Client: The target is a DUF4437 domain-containing protein from Betaproteobacteria.

Target sequence: MKPQCPALAILVALIASPLWADDAVFLNPGQLIWQAAPPTLPKGAKLAVLRGDPAKSGPFTIRLSVPAGYKVPPHRHSRAESVTVISGSFHLGLGDRIDKAKAHELKAGGYRYLPAEVHHYAVARTRGVIQIEGEGPFDIHYLDPADKPEGK

Starting minibinder: GLFELNVTRREARRFARLLRRLERAQRRHGFRSRAFRRAARRLARHLRSLGIEVTDAAITDAPEYFLRVAENNAPRMARALR

The predicted pose of the binder on its target:
Amino acid sequence: MKPQCPALAILVALIASPLWADDAVFLNPGQLIWQAAPPTLPKGAKLAVLRGDPAKSGPFTIRLSVPAGYKVPPHRHSRAESVTVISGSFHLGLGDRIDKAKAHELKAGGYRYLPAEVHHYAVARTRGVIQIEGEGPFDIHYLDPADKPEGK
Amino acid sequence: GLFELNVTRREARRFARLLRRLERAQRRHGFRSRAFRRAARRLARHLRSLGIEVTDAAITDAPEYFLRVAENNAPRMARALR
Repeated sequence: MKPQCPALAILVALIASPLWADDAVFLNPGQLIWQAAPPTLPKGAKLAVLRGDPAKSGPFTIRLSVPAGYKVPPHRHSRAESVTVISGSFHLGLGDRIDKAKAHELKAGGYRYLPAEVHHYAVARTRGVIQIEGEGPFDIHYLDPADKPEGK
Repeated sequence: GLFELNVTRREARRFARLLRRLERAQRRHGFRSRAFRRAARRLARHLRSLGIEVTDAAITDAPEYFLRVAENNAPRMARALR
């Protein structure tokens, strides 16, 4: 028998049970801890975790730092994601192949949201940093198995 | 998975020991203590030897964040100890 408190009076309590009752987080860029991005991403990216843990269930915030010309080939994620461009310029596009003419160019302050399972790709026009937010676990499923960065 | 670390068993054991010392320093003396900073710098030196970029600003100005990132890496290190 679950508590049947007046639902309207406790609506905040129902939404106030985040899985991670984490402390507040305040960070300037120089405080971020960077490491090589996982081998599921093409070589050359660095990753910083700002909040949460992208390997686990629950909300996370990460940043990727990439060199100019860095490409993430067409792929999908099991969950929705939000992207903010922190620095640099990116071609971000939808579909099953890179087509810069149809991609959106996003610069610092630019924002993109994708629902789960949407096929997309990214190309860094410059050296840049993006912030990614979502619900973990964060995964990457390439459309073309040859695009997996294994051994390359 | 996505966030695997490739470390030797020796590297993983050293990480675990340094993290336990850091956690003890936080519990006993707090995030702003000299004991915490000393333990954090030792752990940070080990993390840098593994290719993880840690500035002194993370230790001095964001100690709670530094500890959380270290703790997030603990399960990945522990796999090397199986």

Consultant: All the structures and binding outcomes here are computed predictions, not measurements.

Client: The first step is L2→I, at a binder loop residue resting on target P38 and T40. True or false: predicted binding falls below that of the start.

Consultant: False; it is predicted to bind about as well. Isoleucine keeps T40 and loses P38, apparently at little cost. The start remains the parent sequence, the best design so far, on which the next swaps are made.

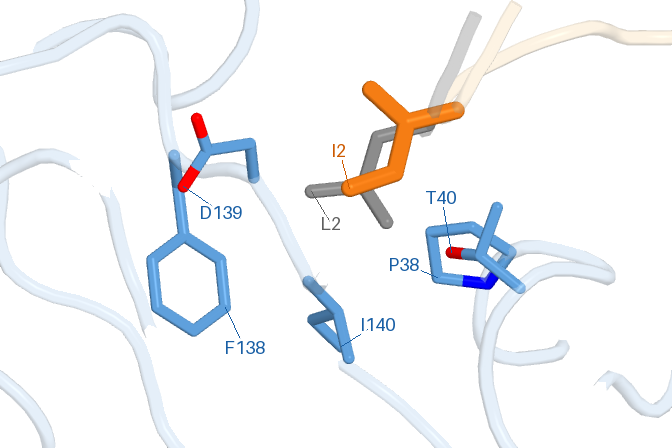
Binder L2→I near target P38, T40 and F138, with the old side chain gray, the new one orange and target residues blue. Dashes in these pictures mark polar contacts in a single prediction; the text goes by what most predictions agree on, which may be fewer bonds.

Client: Binder L5 grazes target Q35. Binder Y65, in helix 4, lies against target L27, L32, I33 and L50 and hydrogen-bonds to the backbone of I33 and V49. Are L5→H and Y65→W likely to make the binder stickier?

Consultant: No, it is predicted to be far less sticky. The binder cannot be placed reliably, so there are no new contacts to read. Tryptophan may not fit the tyrosine's site, though either swap could be responsible.

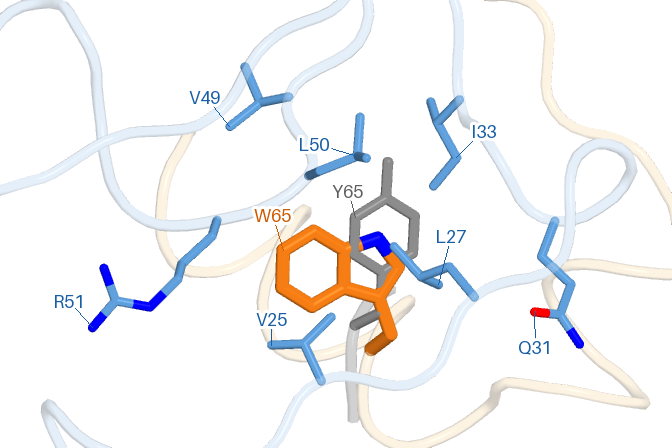
Binder Y65→W with target L27, I33, V49 and L50.

Client: F66→Y alters a helix 4 residue that just brushes target I33. Should it be considered a downgrade?

Consultant: No, the prediction is essentially a lateral move. Tyrosine sits more fully against I33, without evident benefit, and the parent sequence keeps F66.

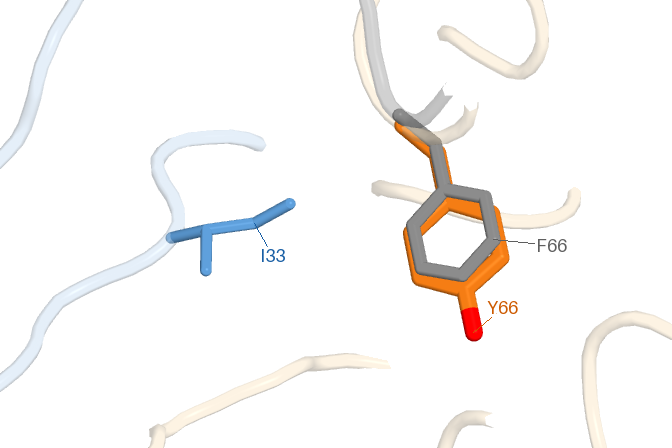
Binder F66→Y beside target I33.

Client: Binder A58, in helix 3, touches target Q31 and I33, while Y65 has its hydrophobic contacts and backbone bonds. Would A58→Q with Y65→F hurt the binder's grip?

Consultant: Yes, predicted binding weakens sharply, and no dependable pose emerges. Phenylalanine lacks tyrosine's hydrogen-bonding hydroxyl, and glutamine may crowd the space alanine occupies. This step cannot separate the two.

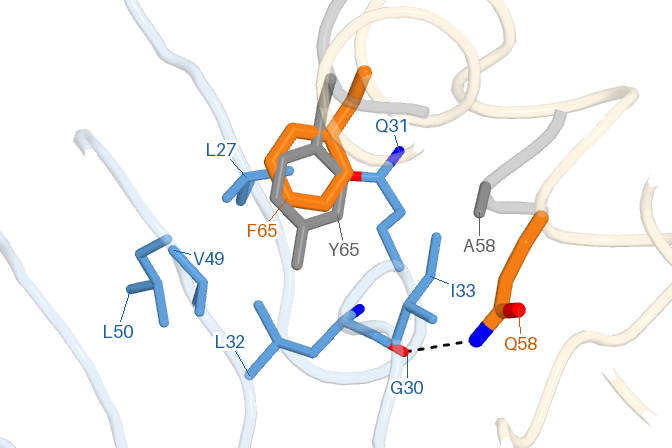
Binder Y65→F and A58→Q with target L27, Q31, I33 and V49.

Client: Binder D61 shares target Q31 with A58. In what direction, if any, would A58→N and D61→Y move binding?

Consultant: Downward, by prediction. N58 bonds to the Q31 backbone and keeps target I33, while Y61 hardly reaches Q31. Binder N73 gains a hydrogen bond to target Q35, but binder T55 and A62 lose target G30 and Q31, respectively. Helix 3 may sit less comfortably, though these contacts do not establish the cause.

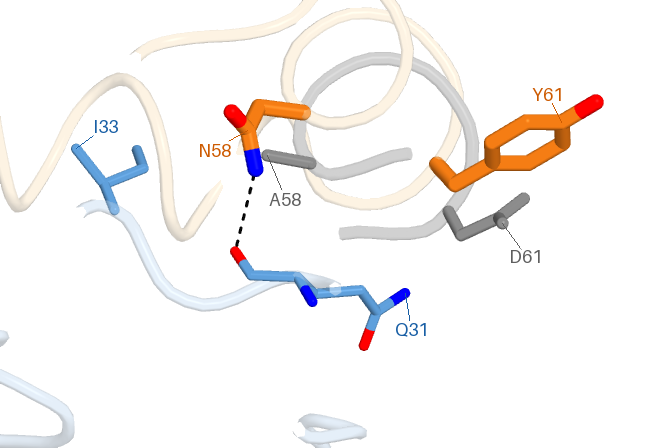
Binder A58→N and D61→Y with target Q31 and I33.

Client: Binder N72, in helix 4, skims target G52 and D53. Is N72→I a favourable swap?

Consultant: Yes, it is predicted to be favourable, and I72 joins the parent sequence. It only lightly touches target V49, G52 and D53, while binder N73 gains a hydrogen bond to target Q35. The benefit may be indirect, perhaps because asparagine is a poor helix former.

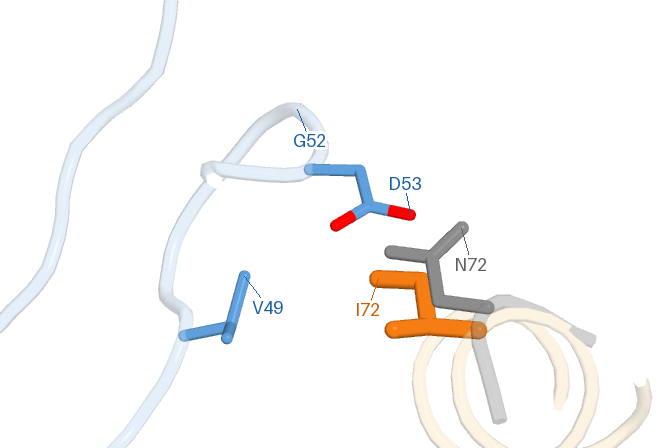
Binder N72→I with target V49, G52 and D53.

Client: Binder A57 grazes target G30 and Q31, and A58 rests on Q31 and I33. True or false: with A57→N and A58→F, the binder no longer binds as well as the parent sequence.

Consultant: True, it is expected to bind far less well, and its placement becomes uncertain. A phenyl ring may be too large for position 58, although A57→N could contribute.

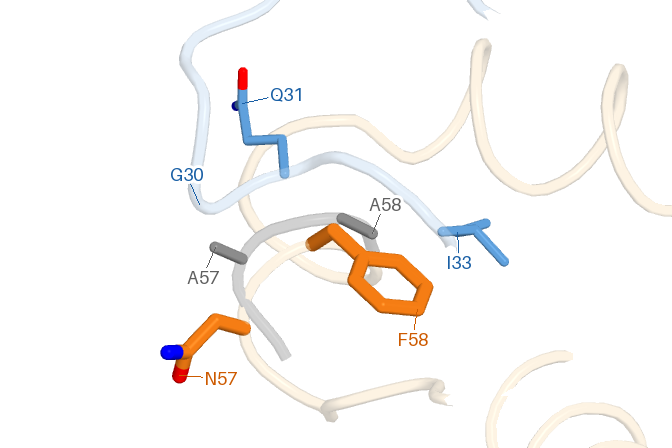
Binder A58→F and A57→N with target G30, Q31 and I33.

Client: Binder V54, in a loop, and V69, in helix 4, both press on target I33. Are V54→F and V69→L likely to make it stickier?

Consultant: No, far less sticky in the prediction. Both still touch I33, but binder E53 loses its packing on target W34, A58 on target Q31, and N73 its bond to target Q35. Extra bulk from one or both may push neighbouring contacts apart.

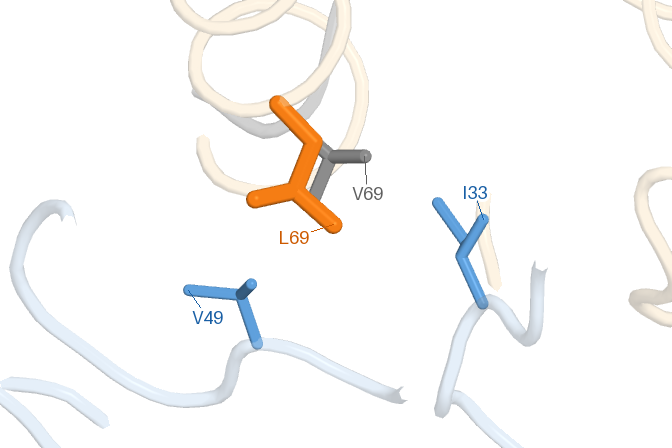
Binder V69→L with target I33 and V49.

Client: Binder loop residue E53 pairs backbones with target W34, lies against W34 and K46, and forms a salt bridge with K46. Binder Y65 bonds to the target backbone at I33 and V49. Is E53→D with Y65→F a downgrade?

Consultant: Yes, a large predicted downgrade. The aspartate keeps W34 but loses K46. F65 touches target L27, I33, V49 and L50 without the hydrogen bonds, and binder V54 leaves I33. The shorter acid and the missing hydroxyl are both plausible causes.

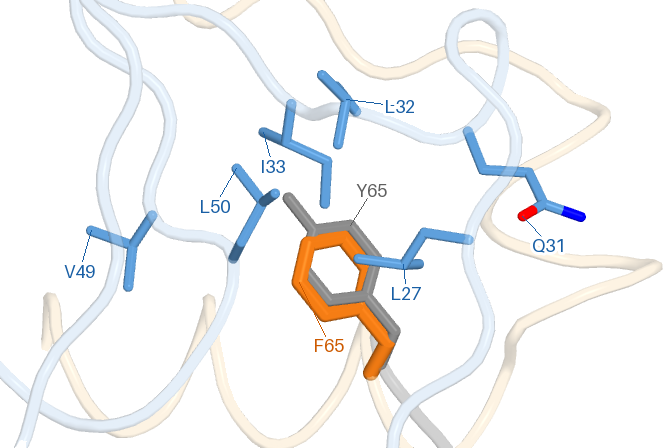
Binder Y65→F with target L27, I33, V49 and L50.

Client: In the parent sequence, L2 now rests on target T40, and P75, in helix 4, has no consistent target contact. Would L2→M with P75→R hurt the grip?

Consultant: No, the modelled grip improves, and both swaps are carried forward. M2 only brushes target P38, P39 and T40. R75 forms a salt bridge with target D53, despite lying against the like-charged K56. Binder F3 adds target F138, and Y65 adds target V49. The new charge pair or the removal of a helical proline could help, but neither swap is tested alone.

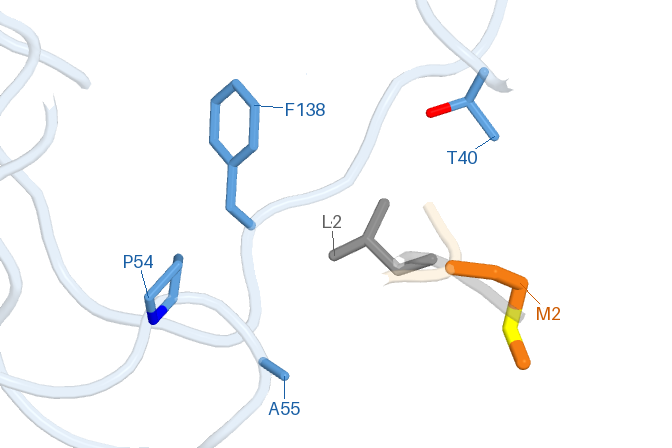
Binder L2→M with target T40, P54, A55 and F138.

Client: Binder D61 touches target Q31, and Y65 sits among target L27, L32, I33, V49 and L50. Which way, if any, would D61→S and Y65→I move binding?

Consultant: Steeply downward, as computed. S61 hydrogen-bonds to Q31, but I65 retains only L27 and makes no backbone bonds. Binder V54 loses I33, while binder F66 and I72 pick up I33 and V49, respectively. Isoleucine probably cannot supply the tyrosine's reach or polar tip.

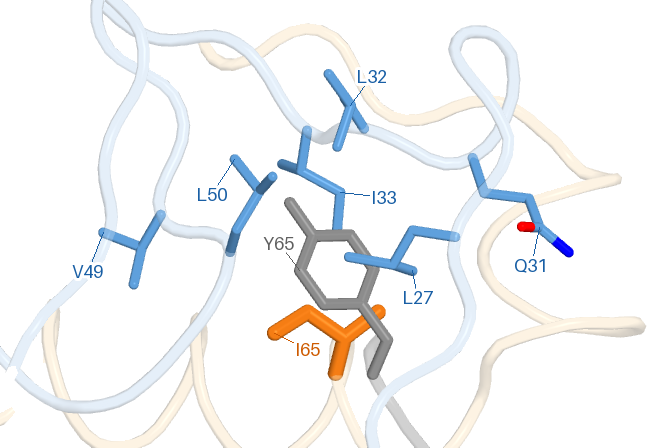
Binder Y65→I with target L27, L32, I33, V49 and L50.

Client: The binder's L47, in helix 2, makes no lasting target contact, and its R76, in helix 4, forms a salt bridge with target D53. Is L47→M with R76→W favourable?

Consultant: Yes, the prediction is favourable, and both enter the parent sequence. W76 covers target L47, V49, P54 and A55 and hydrogen-bonds to D53. Binder F3 also picks up target L47, whereas binder M47 merely grazes target I33. Tryptophan seems the likelier contributor, since it can bury a hydrophobic patch while still offering a hydrogen bond, but the swaps come as a pair.

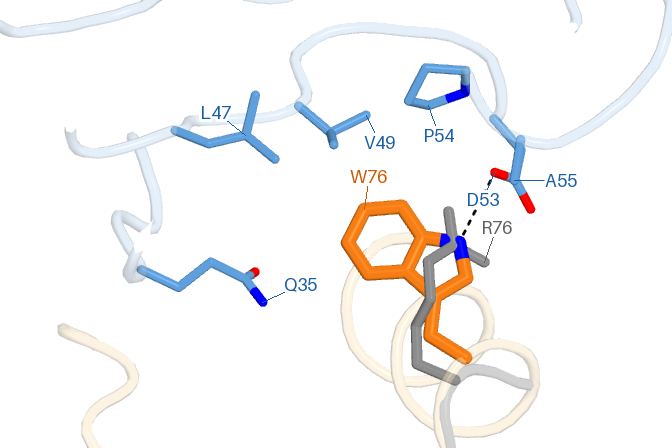
Binder R76→W with target L47, V49, D53, P54 and A55.

Client: Binder loop residue T55 bonds to the backbone of target G30, and V69 touches target I33. True or false: T55→L with V69→M binds less well than the parent sequence.

Consultant: False; predicted binding is about equal, and neither is kept. L55 loses the bond and scarcely meets G30, while M69 reaches target V49 as well as I33. A loss and a gain may cancel, or both may be minor.

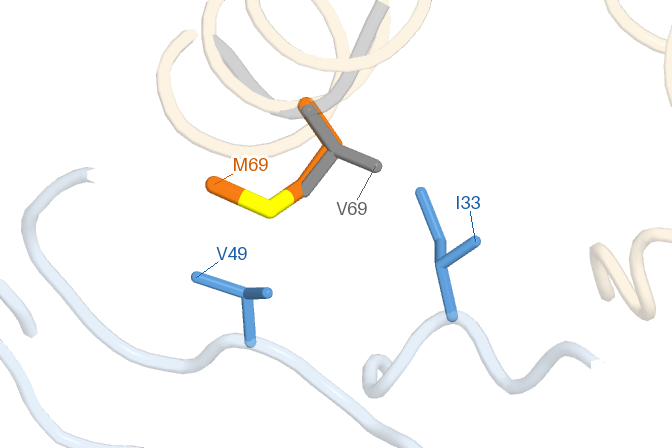
Binder V69→M with target I33 and V49.

Client: Binder M2 now nestles among target P38, T40, L41, F138, D139 and I140, and loop residue I52 leans on target Q35. Are M2→F and I52→F likely to add stickiness?

Consultant: No, it is expected to be unchanged, so the parent sequence stands. F2 keeps those partners except D139, F52 keeps Q35, and binder F66 gains target I33. Both sites seem to accept a ring without needing one.

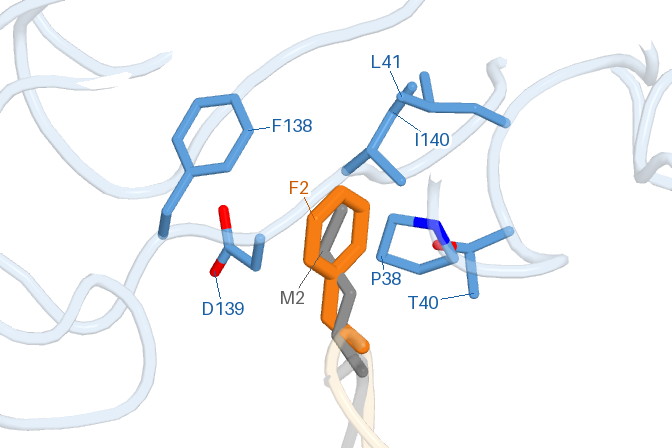
Binder M2→F with target P38, T40, L41, F138 and I140.

Client: Binder loop residue E4 has no regular partner on the target, and I72 now lies against target D53. Should E4→D with I72→T count as a downgrade?

Consultant: No, it is a predicted lateral move and is not adopted. T72 still touches D53, though binder W76 loses target A55. Position 72 apparently need not be strictly hydrophobic.

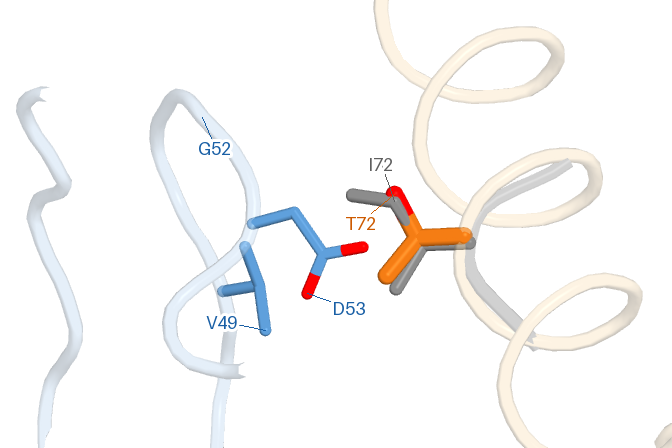
Binder I72→T with target V49, G52 and D53.

Client: Binder I72 and W76 both meet target D53, and W76 also covers target L47, V49, P54 and A55. Would I72→L with W76→Y hurt the grip?

Consultant: No, modelled binding holds steady, and the parent sequence stays. Y76 bonds to D53 and touches D53 and A55, while L72 meets V49 and D53. Binder N73 loses its bond to target Q35. Leucine may make up for some of the smaller ring's lost coverage.

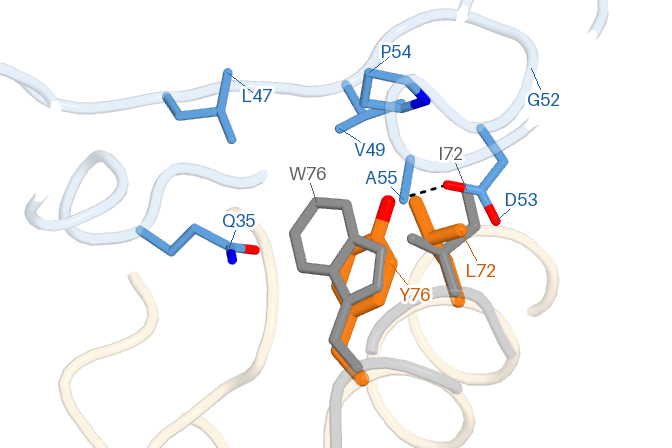
Binder W76→Y and I72→L with target L47, V49, D53 and A55.

Client: Binder A58 contacts target Q31 and I33, and D61 contacts Q31. In what direction would A58→T and D61→I move binding?

Consultant: Neither; predicted binding stays put, and the swaps are left out. T58 bonds to the Q31 backbone and touches I33, and I61 keeps Q31. Binder T55 and A62 lose target G30 and Q31, just as with A58→N and D61→Y, so those losses alone do not explain that earlier decline.

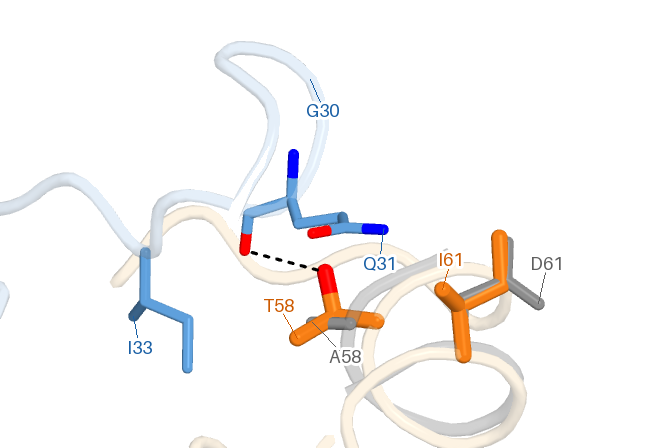
Binder A58→T and D61→I with target G30, Q31 and I33.

Client: Which design ranks highest overall?

Consultant: The one carrying L2→M, L47→M, N72→I, P75→R and R76→W. It is predicted to bind far better than the start, with a confidently modelled interface.

Its sequence is: GMFELNVTRREARRFARLLRRLERAQRRHGFRSRAFRRAARRLARHMRSLGIEVTDAAITDAPEYFLRVAEINARWMARALR

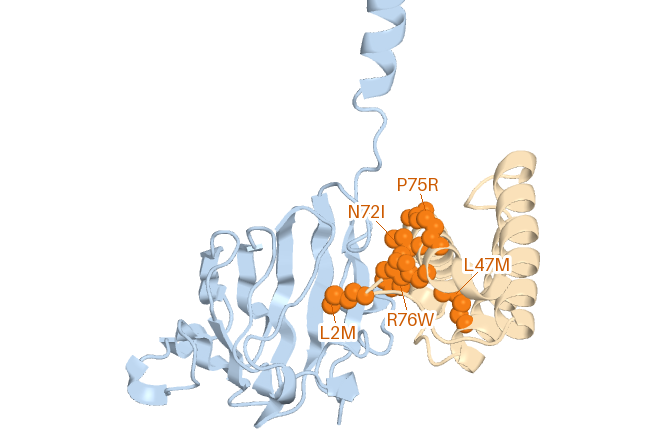
The whole final complex, with the target pale blue, the binder pale orange and side chains that differ from the start as orange spheres.

Client: What does this target want from a binder?

Consultant: The predictions favour aromatic side chains that both cover hydrophobic surface and make hydrogen bonds. Binder Y65 does this around target I33, V49 and L50, and W76 does it around target V49, D53 and P54. Tyrosine at 76 serves comparably alongside L72.

They also favour hydrophobic residues at binder positions 2 and 3, facing target P38 and F138, and charges long enough to reach their partners: binder E53 for target K46, R75 for target D53 and, in the final model, R68 for target D23. At binder position 72, isoleucine outranks asparagine, with threonine and leucine tolerated in the pairs tried.

The predictions argue most consistently against replacing binder Y65. Every variant lacking it fares far worse, although each carries a second swap. With the same caution, they favour keeping binder E53 at full length and avoiding bulk at positions 54 and 58, where compact valine and alanine sit against target I33.